Engineer: The target is a transcriptional repressor SmtB homolog from Eubacteriales: MAVSKSEKSENISAKDENEFCNCNVIHEDVVNYVRERMLEQMQFEKLSMFFKAISDETRIKILYSLSRSKMCVCDLAALLGMTASAISHQLRVLRQAELVRSEKQGKVVYYMLSDNHVNTVFSNALEHIME

The starting binder is a nanobody: QVQLVESGGGLVQAGGSLRLSCAASGSDVTILAMGWYRQAPGKQRDFLAVISFFGGTDYADSVKGRFTISRDNAKNTAYLQMNSLKVEDTAVYYCAAQDLDDDDVDYWGQGTQVTVSS

Predicted structure:
């Protein structure tokens, strides 16, 4: 529907067209289609937390490293030029975010990605920025 | 800043149960995990249980099977159900919360006393 402003009833409509958008042009069929497919609120919150946990540069480096091979804390520290204490702290965050898991083999604790979906998200994002 | 307020402590006889609550209030902090620790007089503070925003849990061996941690993310509240209490469970119980964005800072409550009498 065309832009139709009531010159009298809209005190602020004349000055910020982008903020108000011509609301008499709402595509209800599209809106309802999407509404029927909305996630539950808790799912949006979990997805937000998932991306927040990934979005740190140091955590990205650790996740990428673990996408290539399982690694212990000392090897990650050597690879990334960080202290073992700093690496251990980041791994605690990643484990609590359920992005990594660990496995003890003898006296060594190895870390790895929790499953393949983290790797897939990372690979797609990397492909996008490399184009 | 996050404030953690524990409640539910008290006096209980051995074999009894208590449920502790920890309500987190405050601004802009993304709470990744909440947990419980305890400290008996003259002892170090001991880890008991932790629960993540995603529902994953971990427990100290000393309380597995007797204690259950749970969390209501909508209320930013963690709970510790303590069953089959023993005299050695007597301690001050502390709630802790881990901030996602400032991972060097754990927030701590002021503690609640649990006393188990024989």
């Amino acid at each position: 529907m065309a832009v139709s402003k009531s010159e009298k009833s809209e005190n602020i409509s004349a000055k910020d067209e982008n903020e108000f958008c011509n609301c008499n042009v709402i595509h209800e069929d599209v809106v309802n289609y999407v509404r029927e497919r909305m996630l539950e609120q808790m799912q949006f919150e979990k997805l937000s937390m998932f991306f927040k946990a990934i979005s740190d540069e140091t955590r990205i480096k650790i996740l990428y490293s673990l996408s290539r091979s399982k690694m212990c804390v000392c090897d990650l520290a050597a690879l990334l030029g960080m202290t073992a204490s700093a690496i251990s702290h980041q791994l605690r965050v990643l484990r609590q975010a359920e992005l990594v898991r660990s496995e003890k083999q003898g006296k060594v604790v190895y870390y790895m990605l929790s499953d393949n979906h983290v790797n897939t998200v990372f690979s797609n994002a990397l492909e996008h920025i490399m184009e | 800043q996050v404030q953690l307020v524990e409640s539910g402590g008290g006096l209980v006889q051995a074999g009894g149960s208590l449920r502790l609550s920890c309500a987190a209030s405050g601004s802009d902090v993304t709470i990744l995990a909440m947990g419980w620790y305890r400290q008996a007089p003259g002892k170090q503070r001991d880890f008991l249980a932790v629960i993540s925003f995603f529902g994953g849990t971990d427990y100290a061996d000393s309380v597995k099977g007797r204690f259950t941690i749970s969390r209501d993310n909508a209320k930013n509240t963690a709970y510790l159900q303590m069953n089959s209490l023993k005299v050695e469970d007597t301690a001050v119980y502390y709630c802790a919360a881990q901030d996602l964005d400032d991972d060097d800072v754990d927030y701590w409550g002021q503690g609640t006393q649990v006393t188990v009498s024989s």

Where does it sit?

Analyst: Mostly on helices. Numbering each chain sequentially, CDR1 and CDR2 cover a largely hydrophobic patch around the target's Met49, Phe50, Val93 and Ala97, while an acidic CDR3 reaches its Arg59, His89 and Arg92. All structures and outcomes here are computed predictions about the interface, not measurements.

Engineer: Take the binder's aspartate 104 to glycine, in CDR3. The aspartate hydrogen-bonds to the target's His89.

Analyst: Predicted binding is stronger, and this candidate becomes the baseline. Glycine only grazes the target's His89, Arg92 and Val93. The binder's Asp103 stops packing against His89 and lies near the target's like-charged Asp56. These contacts don't explain the gain; added loop flexibility might.

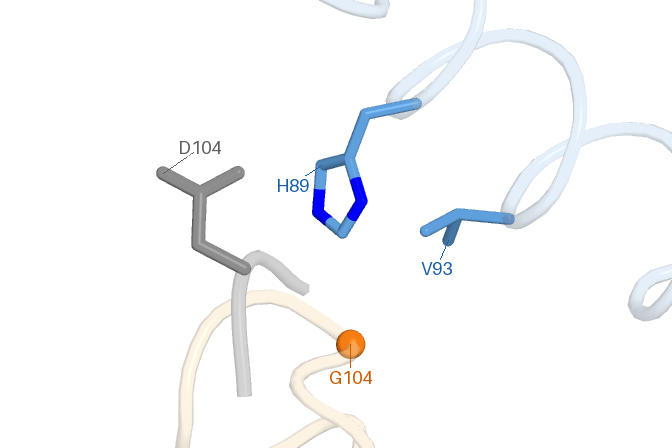
Aspartate 104 to glycine by the target's His89 and Val93, old binder overlaid on the new pose, with the old side chain gray, the new residue orange and target residues blue. Here and below, any dashes link polar atoms that lie close in one sampled model; only those that persist from model to model count as bonds in the text.

Engineer: What about serine 52 to asparagine in CDR2, with glutamine 98 to leucine in CDR3? Both make only light contact, serine with the target's Gln96 and Glu98, glutamine with its Arg92, Val93 and Gln96.

Analyst: The modelled interaction gets stronger, so both carry forward. Asn52 rests against the target's Gln96 and hydrogen-bonds to its backbone and to Glu98. Leu98 packs against the target's Val93 and Gln96, though the binder's Asp103 loses its bonds to Arg59 and Gln90. Either mutation could be responsible.

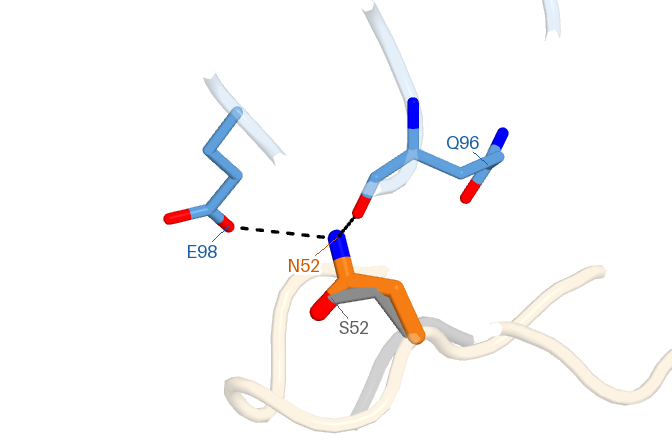
Serine 52 to asparagine, with the target's Gln96 and Glu98.

Engineer: And aspartate 101 to alanine? That CDR3 aspartate forms a salt bridge with the target's Lys52.

Analyst: It is predicted to be harmless but no improvement, so the baseline stays. Alanine makes no lasting contact, and the binder's Thr30 also loses its hydrogen bond to that lysine. The bridge apparently adds little.

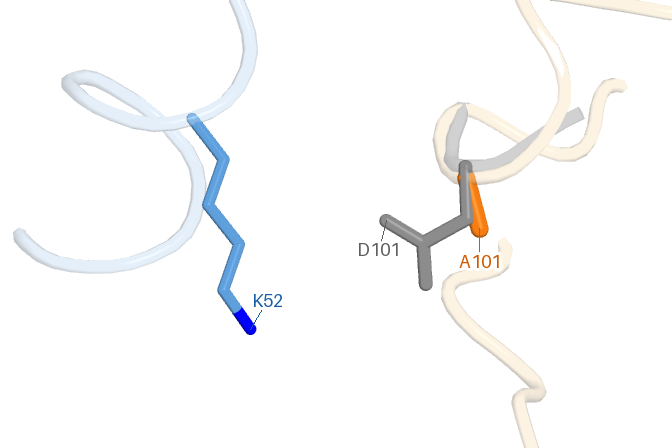
Aspartate 101 to alanine, with the target's Lys52.

Engineer: Suppose we mutate asparagine 52 to leucine, at the site bonded to the target's Gln96 and Glu98.

Analyst: Predicted binding is much weaker. Leucine touches both residues, but its side chain cannot hydrogen-bond, and the binder's Ala33, Phe54 and Leu98 each lose some packing. Similar size is seemingly not enough at this polar spot.

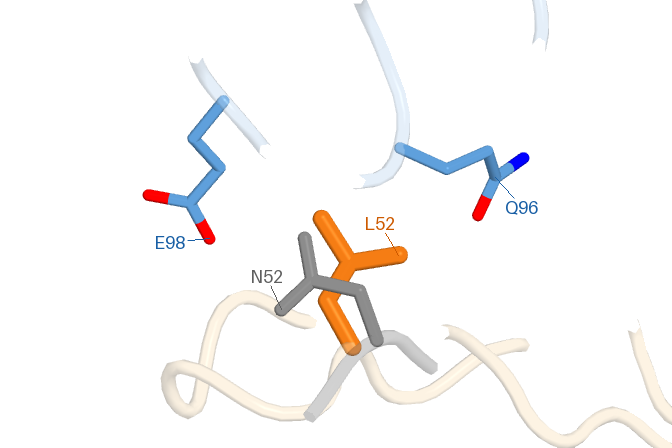
Asparagine 52 to leucine, with the target's Gln96 and Glu98.

Engineer: And asparagine 52 to histidine, facing the same partners?

Analyst: That candidate is predicted to bind far more weakly, with no reliable placement on the target. Histidine can hydrogen-bond, but its ring may not fit the geometry that asparagine does.

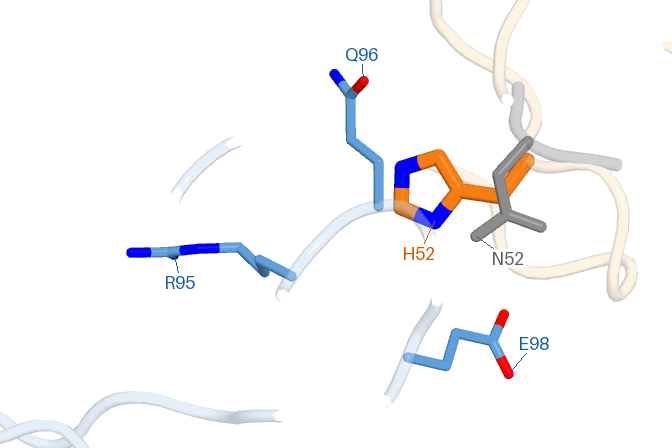
Asparagine 52 to histidine, with the target's Arg95, Gln96 and Glu98.

Engineer: Consider threonine 30 to phenylalanine with phenylalanine 54 to tryptophan. In CDR1, Thr30 touches the target's Met49 and hydrogen-bonds to Lys52. In CDR2, Phe54 lies against its Lys46, Met49, Phe50, Ala97 and Glu98.

Analyst: The modelled interaction gets much weaker, and the binding position becomes uncertain. Both mutations add bulk, so crowding is plausible, but neither can be singled out.

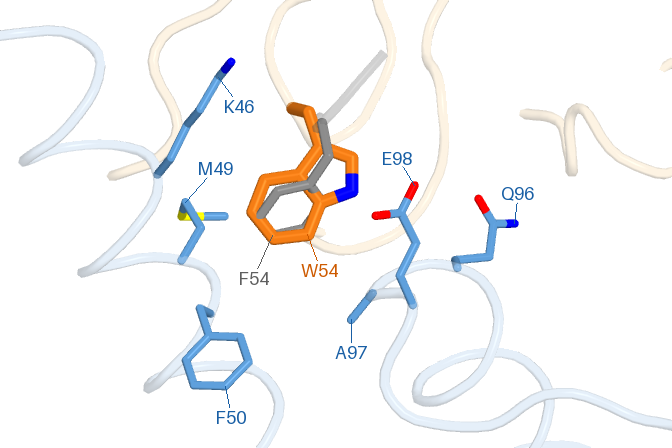
Phenylalanine 54 to tryptophan, with the target's Lys46, Met49, Phe50, Gln96, Ala97 and Glu98.

Engineer: What about threonine 30 to tryptophan alone, beside the target's Met49 and Lys52?

Analyst: It is predicted to be very harmful. No dependable arrangement emerges, perhaps because a large ring cannot stand in for a small polar group next to the lysine.

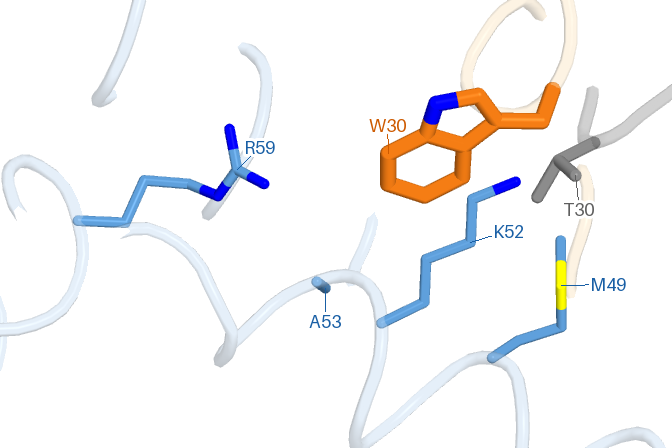
Threonine 30 to tryptophan, with the target's Met49, Lys52, Ala53 and Arg59.

Engineer: How does leucine 32 to methionine fare? This CDR1 leucine nestles among the target's Met49, Val93, Gln96 and Ala97.

Analyst: Predicted binding is far weaker, and the complex cannot be modelled with confidence. Methionine is also hydrophobic, so leucine's compact, branched shape probably matters.

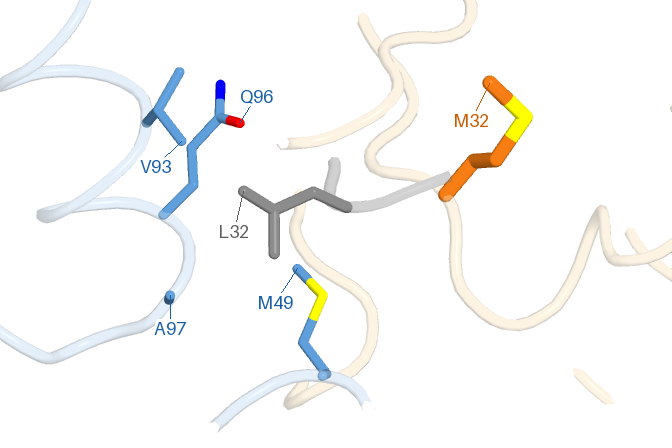
Leucine 32 to methionine, with the target's Met49, Val93, Gln96 and Ala97.

Engineer: And aspartate 101 to glutamine, at the salt bridge with the target's Lys52?

Analyst: Predicted binding is about the same, and the baseline stands. Like alanine, glutamine finds no steady partner, and the binder's Thr30 loses its hydrogen bond. The charge at 101 again looks dispensable.

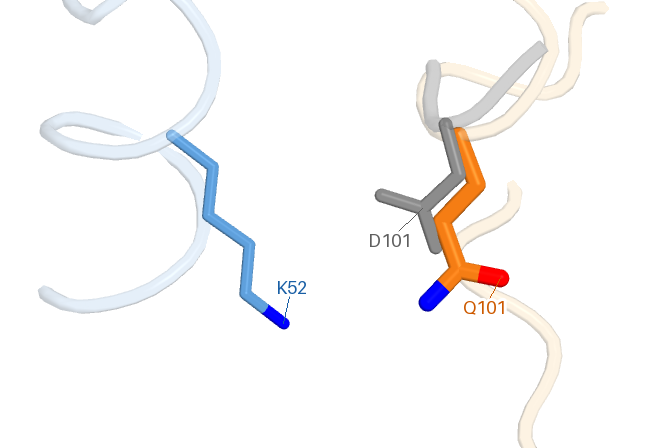
Aspartate 101 to glutamine, with the target's Lys52.

Engineer: Take threonine 30 to aspartate, where threonine touches the target's Met49 and bonds to Lys52.

Analyst: This candidate is predicted to bind more tightly and becomes the baseline. Asp30 stays against both residues and takes over the salt bridge to the lysine from the binder's Asp101. Position 30 is probably the better place for that charge, and a short acid may fit where rings do not.

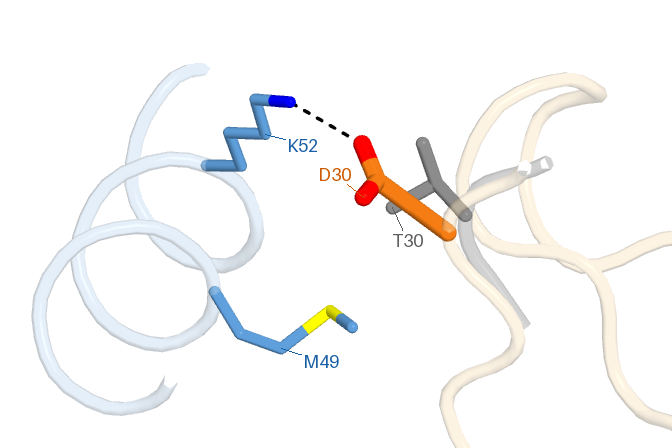
Threonine 30 to aspartate, with the target's Met49 and Lys52.

Engineer: What of phenylalanine 54 to leucine, in the patch around the target's Met49, Phe50 and Ala97?

Analyst: The modelled interaction gets far weaker, with no trustworthy pose. Leucine likely cannot cover the surface that the flat ring does.

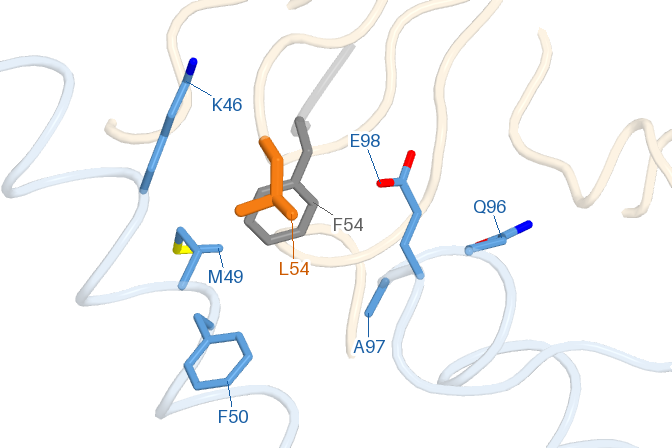
Phenylalanine 54 to leucine, with the target's Lys46, Met49, Phe50, Gln96, Ala97 and Glu98.

Engineer: In CDR3, what about leucine 100 to methionine with glycine 104 to isoleucine? Leu100 rests on the target's Lys52 and Ala53, and Gly104 brushes its His89, Arg92 and Val93.

Analyst: Together they are predicted to be very harmful, leaving the placement unresolved. Isoleucine may restrict the loop, or methionine may pack less well; this pair cannot tell us which.

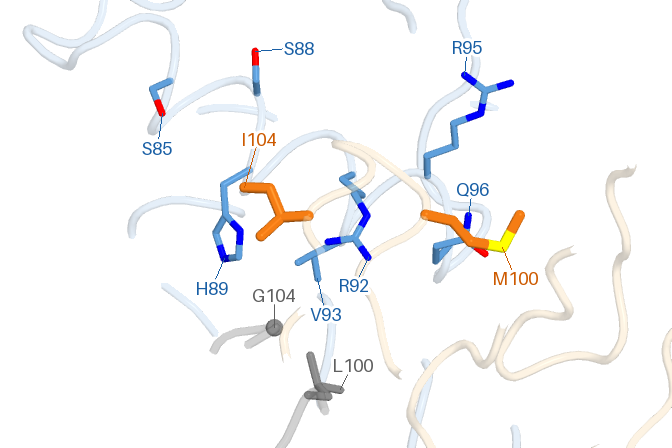
Leucine 100 to methionine and glycine 104 to isoleucine, overlaid on the earlier pose near the target's His89, Arg92, Val93 and Gln96.

Engineer: And alanine 33 to glutamine with phenylalanine 54 to valine? Ala33, in CDR1, touches the target's Gln96, and Phe54 covers the patch around its Phe50.

Analyst: Predicted binding is much weaker, again without a convincing complex. Given the leucine result at 54, losing the ring could suffice, so the effect of glutamine 33 remains unknown.

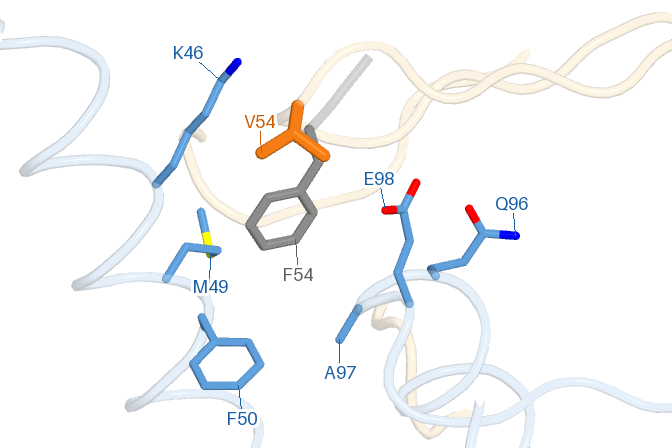
Phenylalanine 54 to valine, overlaid on the earlier pose with the target's Lys46, Met49, Phe50, Gln96, Ala97 and Glu98.

Engineer: What happens on reverting asparagine 52 to serine, at its hydrogen bonds to the target's Gln96 and Glu98?

Analyst: The candidate is predicted to bind more weakly. Serine hardly reaches either residue, although the binder's Gly56 backbone regains a hydrogen bond to Glu98. This isolates a benefit from asparagine, probably its reach, while the contribution of the binder's Leu98 stays unsettled.

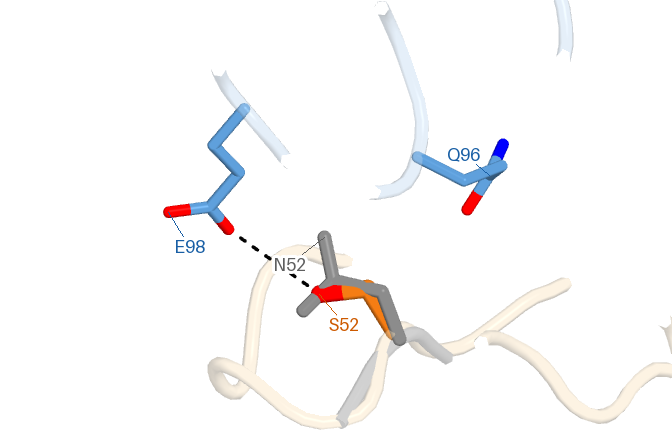
Asparagine 52 to serine, with the target's Gln96 and Glu98.

Engineer: And aspartate 103 to glutamate? In the current baseline, this CDR3 aspartate sits near the target's Asp56, bridges to Arg59 again and makes a backbone hydrogen bond with His89.

Analyst: The modelled interaction gets much weaker. Glutamate merely leans on His89, with both bonds gone. The charge is unchanged, so the extra length probably misplaces it.

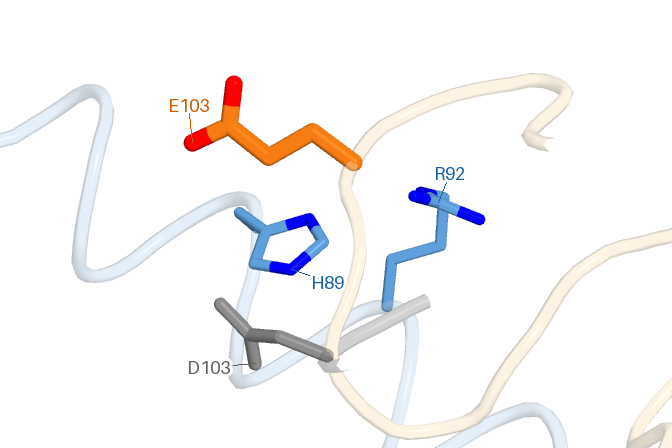
Aspartate 103 to glutamate by the target's His89 and Arg92, old binder overlaid on the new pose.

Engineer: Which design comes out best overall?

Analyst: The one with Asp30, Asn52, Leu98 and Gly104. It has a confidently modelled interface and is predicted to bind far more tightly than the start: QVQLVESGGGLVQAGGSLRLSCAASGSDVDILAMGWYRQAPGKQRDFLAVINFFGGTDYADSVKGRFTISRDNAKNTAYLQMNSLKVEDTAVYYCAALDLDDDGVDYWGQGTQVTVSS

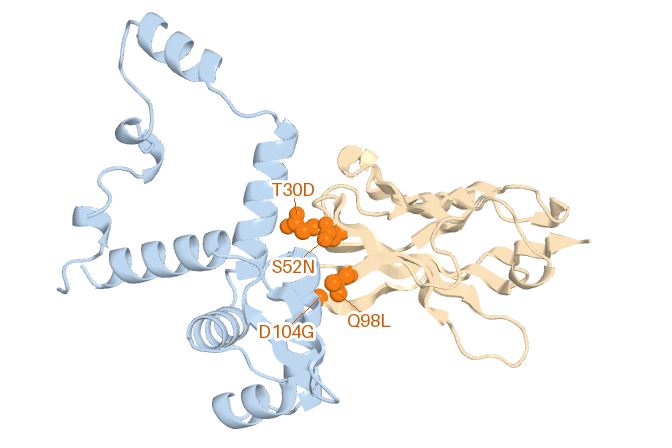
The final complex, target pale blue and binder pale orange, with side chains that differ from the start as orange spheres.

Engineer: So what does this target want from a binder?

Analyst: The predictions favor closely fitted hydrophobic side chains ringed by short polar ones. The binder's Leu32 and Phe54 cover the patch around the target's Met49 and Ala97, flanked by Phe53 and Leu100. Asparagine at 52 suits the target's Gln96 backbone and Glu98. Aspartates at 30, 103 and 106 pair with its Lys52, Arg59 and Arg92, though 106 is untested. Glycine is favored over aspartate at 104, and 101 tolerates losing its charge.

They argue against large rings at 30, methionine at 32, leucine, histidine or serine at 52, smaller aliphatic residues at 54, and glutamate at 103. Even conservative mutations can be costly here, so shape and reach appear to matter as much as chemical class.